# A nanobody against a polymerase nucleotidyl transferase domain

The target was a polymerase nucleotidyl transferase domain-containing protein from Candidatus Gottesmanbacteria, and the sequence used may be just one domain of it. The binding site was mostly helical, with a small contribution from strands and a loop.

Target sequence: MRDIQEEAKLLAAKIVNYCRPQKIILFGSVARNEKDNDSDIDFLIVKESEKKRPFRIKEVFEALRGVERNYPLDVIVYTPSELEKRLFLGDYFIKRILTEGKVIYGQE

Starting nanobody: QVQLQESGGGLVQPGGSLRLSCAASGTDIRISVMGWYRQAPGKERELVASIRLFNRTTYAESVEGRFTISRDNVKNTLYLQMNSLKPEDTAMYYCRDPVENSWGQGTQVTVSS

Co-folded model of the target and the binder:
């Protein structure tokens, strides 16, 4: 049974192969190495897309079809321009992800 | 709270090069959307180059191929490498953080024979 860090890497690889995102950022308690009973895998996925966000999220979970998951997965999908808009609007949550999150795929 | 300090301007001959620096404090340049602007005497301030999230860059047509914007995350500093300078590039150059609506004080670039 793989641990949560190894599962995060496995899931990210599956997402990359299917969706071809620009970047995946791990955030939340797992990125901070806070081991507790309620740990979720939290991904911010950066991908250019013309689809509305619910359909982008559906695509991510289609990439994981048939993959056994031992930990809950929560996914946020934004384009680069949408992230810039959130930062311009003062979105502290997005700012925190971008400053404190761990880039697990893509250039820094 | 954001403070921006430009440096690196000066007098240079046509065809020469300069590198401008913008030291930033109060903002994390890794995730900043920042740009270089210039203002020549009697003209309006114009965008020269910008660097966006994930190092996506854009350039004014007049400088494309000659100027390169970049950043150093360790020094928290924005750069503008200016090559093949022309008299038309003579201006006061400013860095800007539009998210924080912050400007530097400017650094003068003069291209003259």
């Amino acid at each position: 049974m793989r641990d949560i860090q190894e599962e995060a890497k496995l899931l990210a690889a599956k997402i990359v192969n299917y969706c071809r995102p620009q970047k995946i950022i791990l955030f939340g308690s797992v990125a901070r190495n806070e081991k507790d009973n309620d740990s979720d895998i939290d991904f911010l996925i950066v991908k250019e897309s013309e689809k509305k966000r619910p359909f982008r999220i559906k695509e991510v979970f289609e990439a994981l079809r048939g993959v056994e998951r031992n930990y809950p997965l929560d996914v946020i999908v934004y384009t680069p321009s949408e992230l810039e808009k959130r930062l311009f609007l003062g979105d502290y949550f997005i700012k925190r992800i971008l400053t404190e999150g761990k880039v697990i795929y893509g250039q820094e | 709270q954001v403070q921006l300090q430009e440096s690196g301007g000066g007098l240079v001959q046509p065809g020469g090069s300069l590198r401008l620096s913008c030291a930033a404090s109060g903002t994390d340049i890794r995730i900043s959307v920042m740009g270089w602007y210039r203002q020549a005497p009697g003209k309006e301030r114009e965008l020269v180059a910008s660097i966006r999230l994930f190092n996506r860059t854009t350039y004014a047509e007049s400088v494309e191929g000659r100027f390169t914007i970049s950043r150093d995350n360790v020094k928290n500093t924005l750069y503008l490498q200016m090559n093949s300078l022309k008299p038309e590039d003579t201006a006061m150059y400013y860095c800007r953080d539009p998210v924080e609506n912050s400007w530097g004080q400017g650094t003068q670039v003069t291209v003259s024979s």

Residues are numbered sequentially along each chain, without an antibody numbering scheme. All structures and effects on binding were a model's informed guesses, and none was measured.

At the outset, the binder's CDR1 lay against target Lys95, Leu98 and Thr99. CDR2 covered the target's helical stretch from Pro80 to Leu87 and its strand residues Lys23 and Val46, while CDR3 touched target Phe88. Every mutation below was made in the binder, and each variant was compared with its parent, the best design up to then.

Variant 1. The complex bearing Asp28Asn and Arg52Lys was predicted to be tighter than the starting one. In CDR1, Asp28 had only grazed target Thr99, and Asn28 made no lasting contact. In CDR2, Lys52 still rested against target Glu84 but lacked the salt bridge of Arg52. Binder Arg30 also gained a hydrogen bond to the backbone of target Leu98. That bond may have helped, though neither mutation could be credited alone. Both were carried forward.

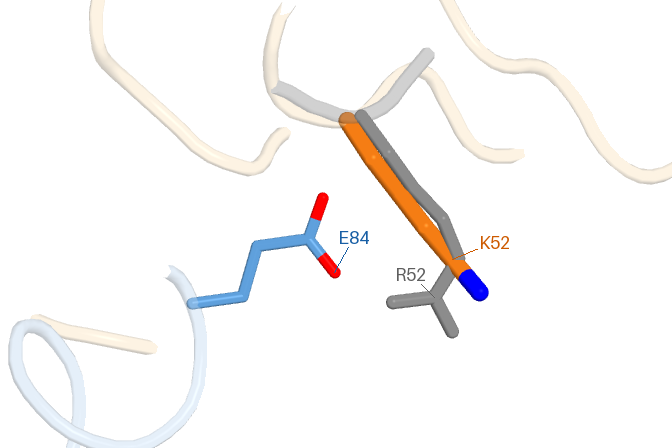
Arg52Lys beside target Glu84, with the old side chain gray, the new one orange and target residues blue. Dashes in these pictures mark polar contacts in a single prediction; a bond that most other predictions lack is treated as absent in the text.

Variant 2. When Lys52Asn was introduced into the parent, predicted binding was greatly weakened. Lys52 had leaned on target Glu84, whereas the variant could not be placed reliably on the target. Short, neutral asparagine probably lacked the reach and positive charge that suit an acidic neighbor. Lysine stayed.

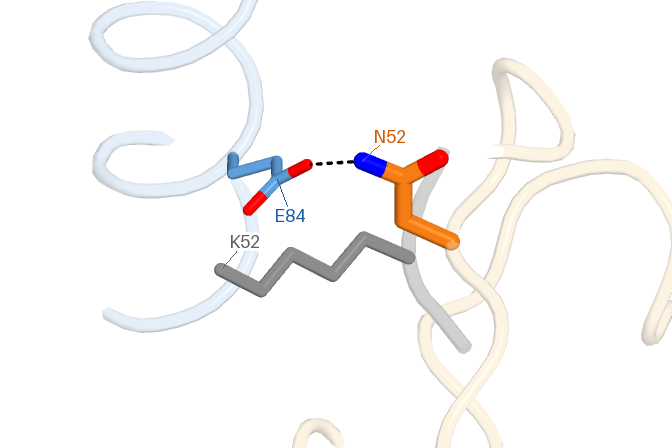
Lys52Asn beside target Glu84.

Variant 3. The Thr58Ser form was predicted to grip the target about as tightly as the parent. Neither side chain at this CDR2 position made a steady contact with the target, so removing a methyl group presumably mattered little. Threonine was kept.

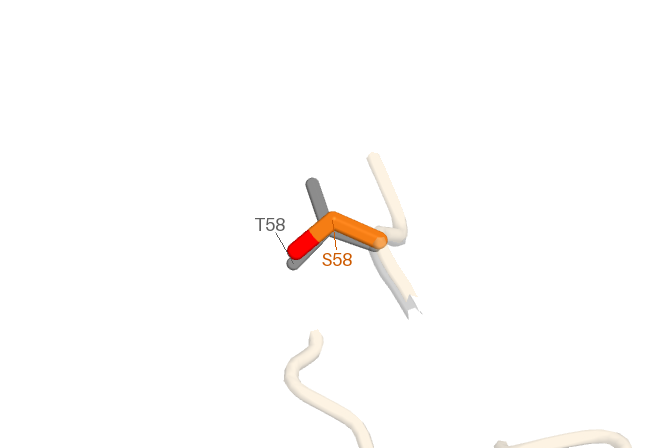
Thr58Ser, with no target residue near enough to be drawn.

Variant 4. With Ile31Val, the modelled complex was tighter than the parent's. Ile31 in CDR1 had touched target Leu98 and Thr99; valine kept only Leu98, and binder Val33 lost its contact with target Glu84. These losses did not explain the gain, although a smaller hydrophobic side chain may have let the loop settle more comfortably. This variant became the parent.

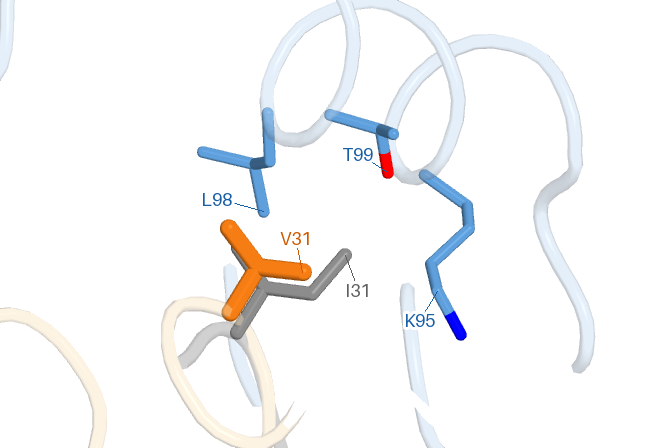
Ile31Val among target Lys95, Leu98 and Thr99.

Variant 5. Introducing Phe54Val sharply weakened predicted binding. The ring of Phe54 in CDR2 had lain against target Lys23, Val46, Pro80 and Leu83, a largely nonpolar patch where strands meet helix. With valine, no dependable binding arrangement emerged. It was hydrophobic too, but probably too small to span the patch, and it was rejected.

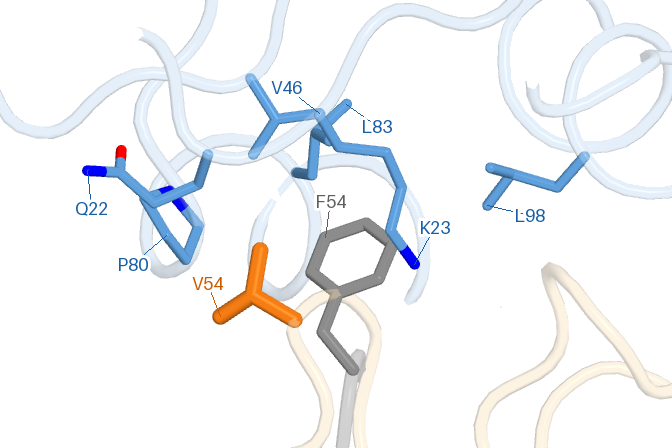
Phe54Val with target Lys23, Val46, Pro80, Leu83 and Leu98.

Variant 6. The Phe54Tyr form was expected to grip far less tightly than the parent. Tyrosine preserved the ring that had covered target Val46, Pro80 and Leu83, yet the binder's position became uncertain. The added hydroxyl may have been crowded, or buried without a hydrogen-bond partner. Phenylalanine remained.

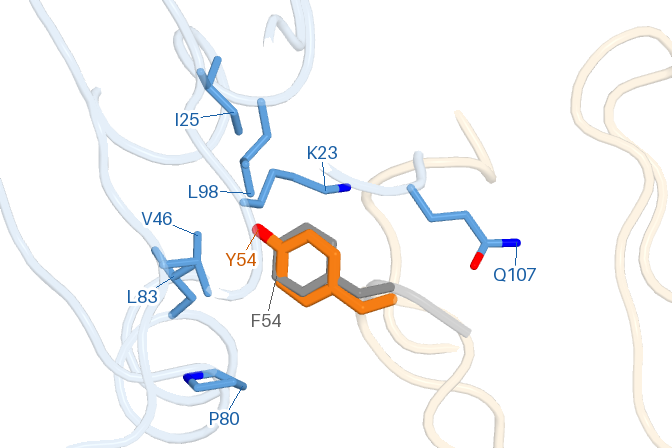
Phe54Tyr with target Lys23, Ile25, Val46, Pro80, Leu83 and Leu98.

Variant 7. The complex bearing Arg30Met and Arg56Lys was computed to be much looser than the parent's. Arg30 in CDR1 had hydrogen-bonded to the backbone of target Thr99, while Arg56 in CDR2 had rested on target Pro80 and formed a salt bridge with Glu84. Methionine cannot donate such a hydrogen bond, and lysine keeps the charge without arginine's broad, flat tip. The model found no trustworthy arrangement, and the loss could not be divided between the mutations. Both were dropped.

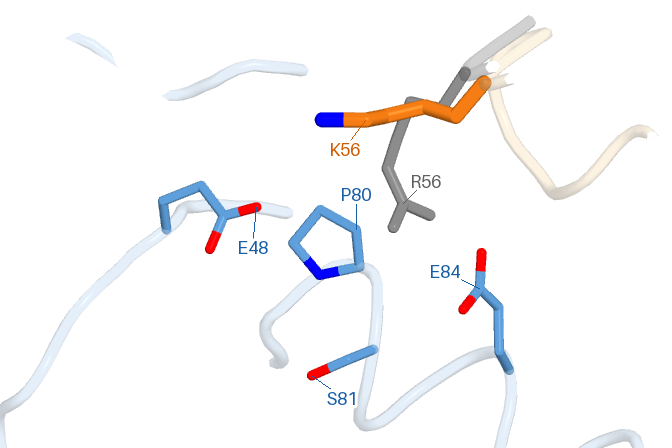
Arg56Lys near target Glu48, Pro80, Ser81 and Glu84.

Variant 8. When Arg30Asn was introduced, predicted binding was weakened. The hydrogen bond to the backbone of target Thr99 disappeared, and no steady contact replaced it. Asparagine can donate hydrogen bonds but was probably too short to make this one. The parent was unchanged.

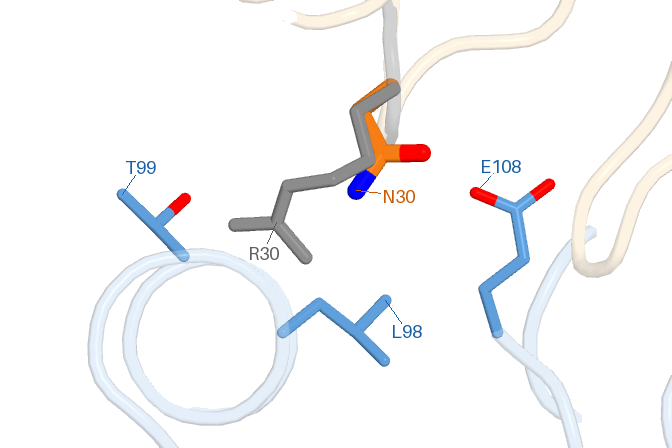
Arg30Asn near target Leu98, Thr99 and Glu108.

Variant 9. The Arg56Tyr form held the target much less tightly in the prediction, and its placement was unreliable. A tyrosine ring might cover target Pro80 as arginine had, but it cannot form a salt bridge with Glu84. Since the lysine at this position had also come in a poor variant, arginine's combination of charge and shape may have mattered. Arg56 was retained.

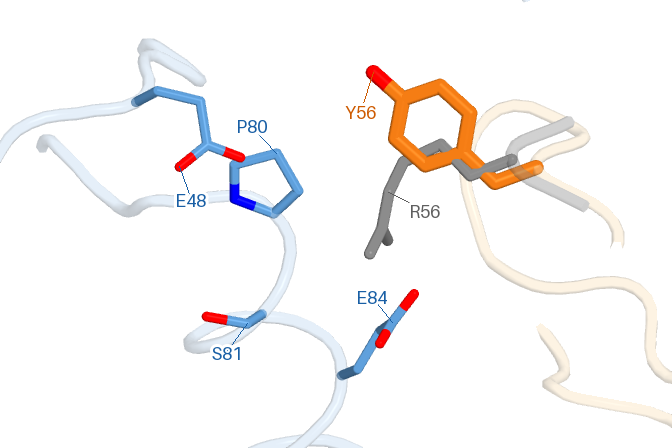
Arg56Tyr near target Glu48, Pro80, Ser81 and Glu84.

Variant 10. With Val31Ile and Leu53Gly, the complex was predicted to be far looser, and no convincing arrangement was found. Val31 had touched target Leu98. Leu53 in CDR2 had nestled among target Leu83, Glu84, Leu87 and Leu98, with a backbone hydrogen bond to Glu84. Glycine would leave that space empty and make the loop more flexible. This seemed the likelier cause, since earlier designs had accommodated Ile31, but the pair did not isolate it. Neither mutation was kept.

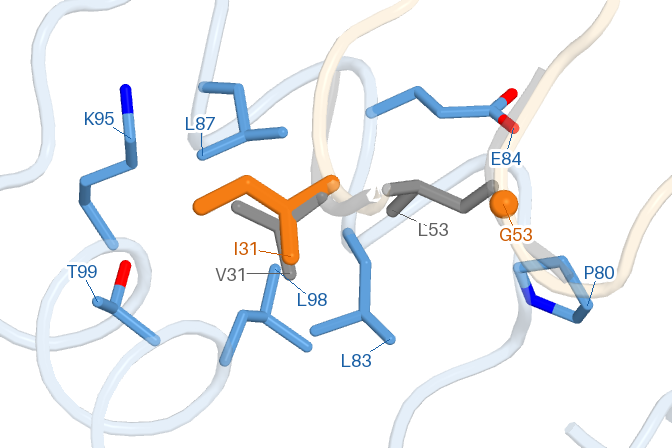
Leu53Gly and Val31Ile laid onto the earlier design's pose, with target Leu83, Glu84, Leu87, Leu98 and Thr99.

Variant 11. Introducing Arg30Lys weakened the modelled binding. Lysine retained the positive charge but lost the hydrogen bond to the backbone of target Thr99 and found no stable substitute. Taken with the asparagine result, this suggested that the bond needed arginine's reach and guanidinium group. Arg30 stayed.

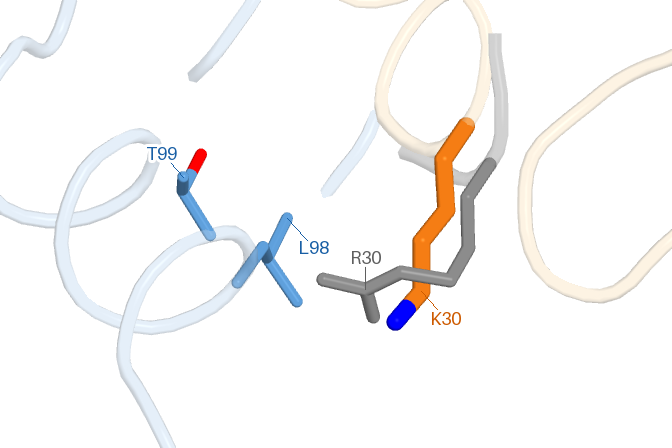
Arg30Lys near target Leu98 and Thr99.

Variant 12. The form carrying Arg30Pro and Phe54Ile was predicted to grip far less tightly, with no well-defined position on the target. Proline could not supply the hydrogen bond to target Thr99, and branched isoleucine could hardly mimic the flat ring over target Val46, Pro80 and Leu83. Either mutation might have done the damage, and both were discarded.

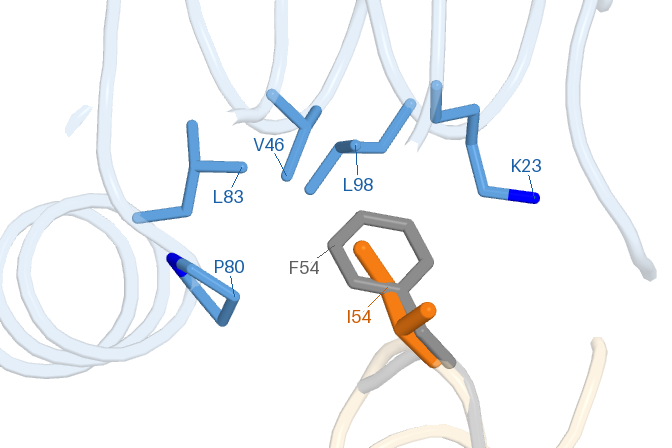
Phe54Ile laid onto the earlier design's pose, with target Lys23, Val46, Pro80, Leu83 and Leu98.

Variant 13. The complex bearing Pro98Glu was predicted to be much tighter than the parent's. At this CDR3 position, glutamate touched target Phe88 just as proline had, and binder Val33 regained its contact with target Glu84. So small a change in contacts hardly explained the size of the gain. Removing proline's backbone constraint may have let CDR3 fit better, and the negative charge may also have contributed. This variant became the parent.

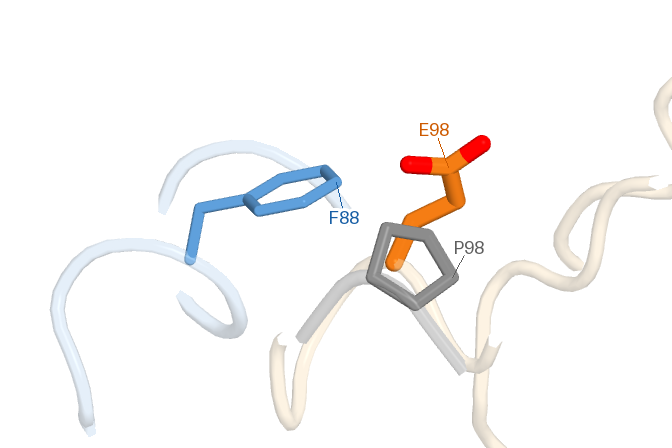
Pro98Glu beside target Phe88.

Variant 14. When Lys52Tyr was introduced, computed binding was weakened. Tyrosine still lay against target Glu84, but binder Arg56 lost its contact with target Pro80. The ring may have displaced that neighbor, and like asparagine earlier, it offered Glu84 no positive charge. Lys52 was kept.

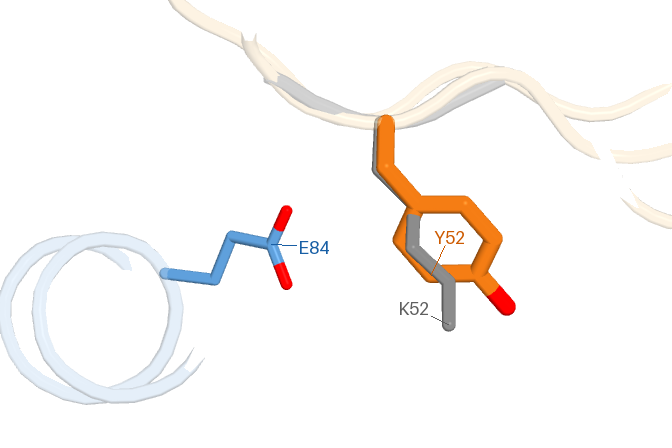
Lys52Tyr beside target Glu84.

Variant 15. The form with Arg30Lys and Val31Phe was expected to grip much less tightly than the parent. Arg30 had bonded to the backbone of target Leu98 and Thr99, whereas lysine merely brushed target Glu108. Phe31 added Thr99 to valine's contact with target Leu98, but binder Leu53 and Phe54 both lost touch with that leucine. The bulky ring may have crowded them out, although Arg30Lys had already been unfavorable alone in an earlier parent. Both mutations were rejected.

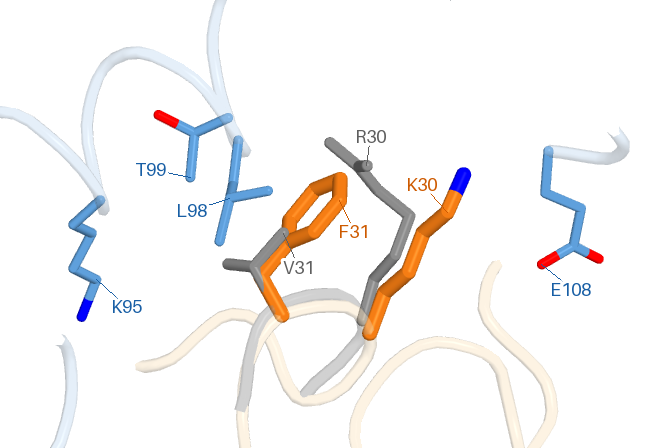
Val31Phe and Arg30Lys near target Lys95, Leu98, Thr99 and Glu108.

Variant 16. With Phe54His, the modelled complex was far looser and its geometry uncertain. In this parent, Phe54 had touched target Leu98 as well as Lys23, Val46, Pro80 and Leu83. Histidine is flat but smaller and more polar. With valine and tyrosine, it suggested that the patch required both the size and the nonpolar character of phenylalanine, which was retained.

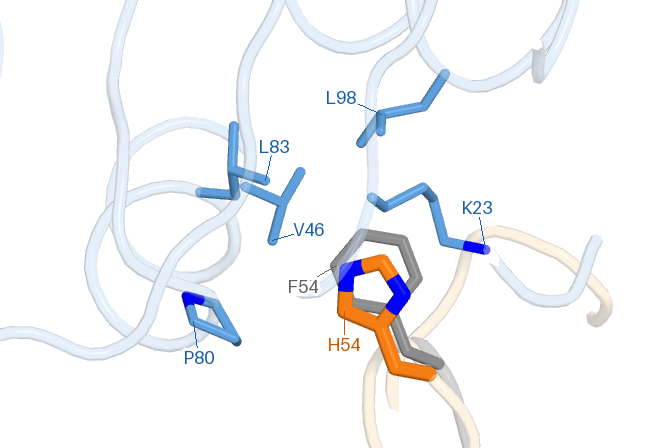
Phe54His laid onto the earlier design's pose, with target Lys23, Val46, Pro80, Leu83 and Leu98.

Variant 17. Introducing Leu53Phe greatly weakened predicted binding and left the binder without a credible placement. Leucine had fitted among target Leu83, Glu84, Leu87 and Leu98. The larger ring probably overfilled that space and may have disturbed the binder's backbone hydrogen bond to Glu84. Leucine stayed.

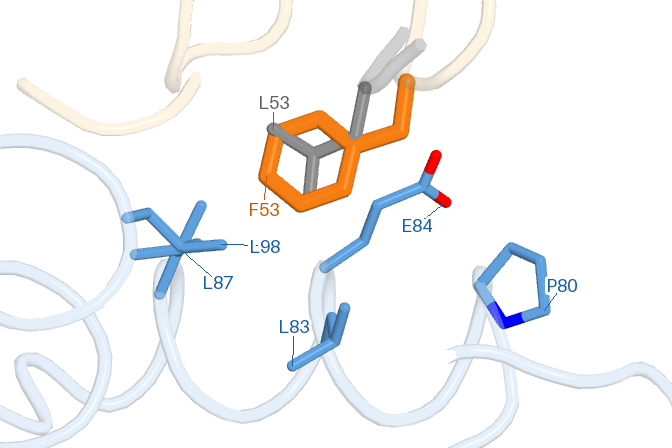
Leu53Phe among target Pro80, Leu83, Glu84, Leu87 and Leu98.

The best design overall was variant 13, carrying Asp28Asn, Ile31Val, Arg52Lys and Pro98Glu. It was predicted to bind far better than the starting nanobody, with a confidently modelled interface.

Final nanobody: QVQLQESGGGLVQPGGSLRLSCAASGTNIRVSVMGWYRQAPGKERELVASIKLFNRTTYAESVEGRFTISRDNVKNTLYLQMNSLKPEDTAMYYCRDEVENSWGQGTQVTVSS

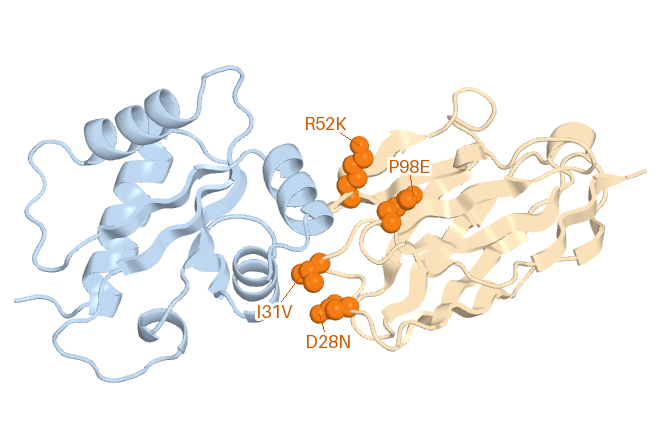
The whole final complex, with the target pale blue, the binder pale orange and side chains that differ from the start as orange spheres.

For this target, the predictions favored a closely fitted hydrophobic core in CDR2, with binder Phe54 over target Lys23, Val46, Pro80, Leu83 and Leu98, and binder Leu53 among target Leu83, Leu87 and Leu98. Beside it, they favored positive side chains near target Glu84: binder Arg56 for the salt bridge and lysine at position 52. In CDR1, they preferred arginine at 30 to reach the backbone of target Leu98 and Thr99, and a compact valine at 31. In CDR3, they preferred glutamate to proline at 98, against target Phe88. Binder Val99 touched target Leu87 and Phe88, and binder Glu100 formed a salt bridge with target Lys95, but neither position was tested.

The predictions argued against smaller or more polar side chains at 54, a ring at 53, neutral replacements at 52 and 56, and giving up Arg30. Glycine at 53 and phenylalanine at 31 also looked unpromising, though each was seen only alongside another mutation.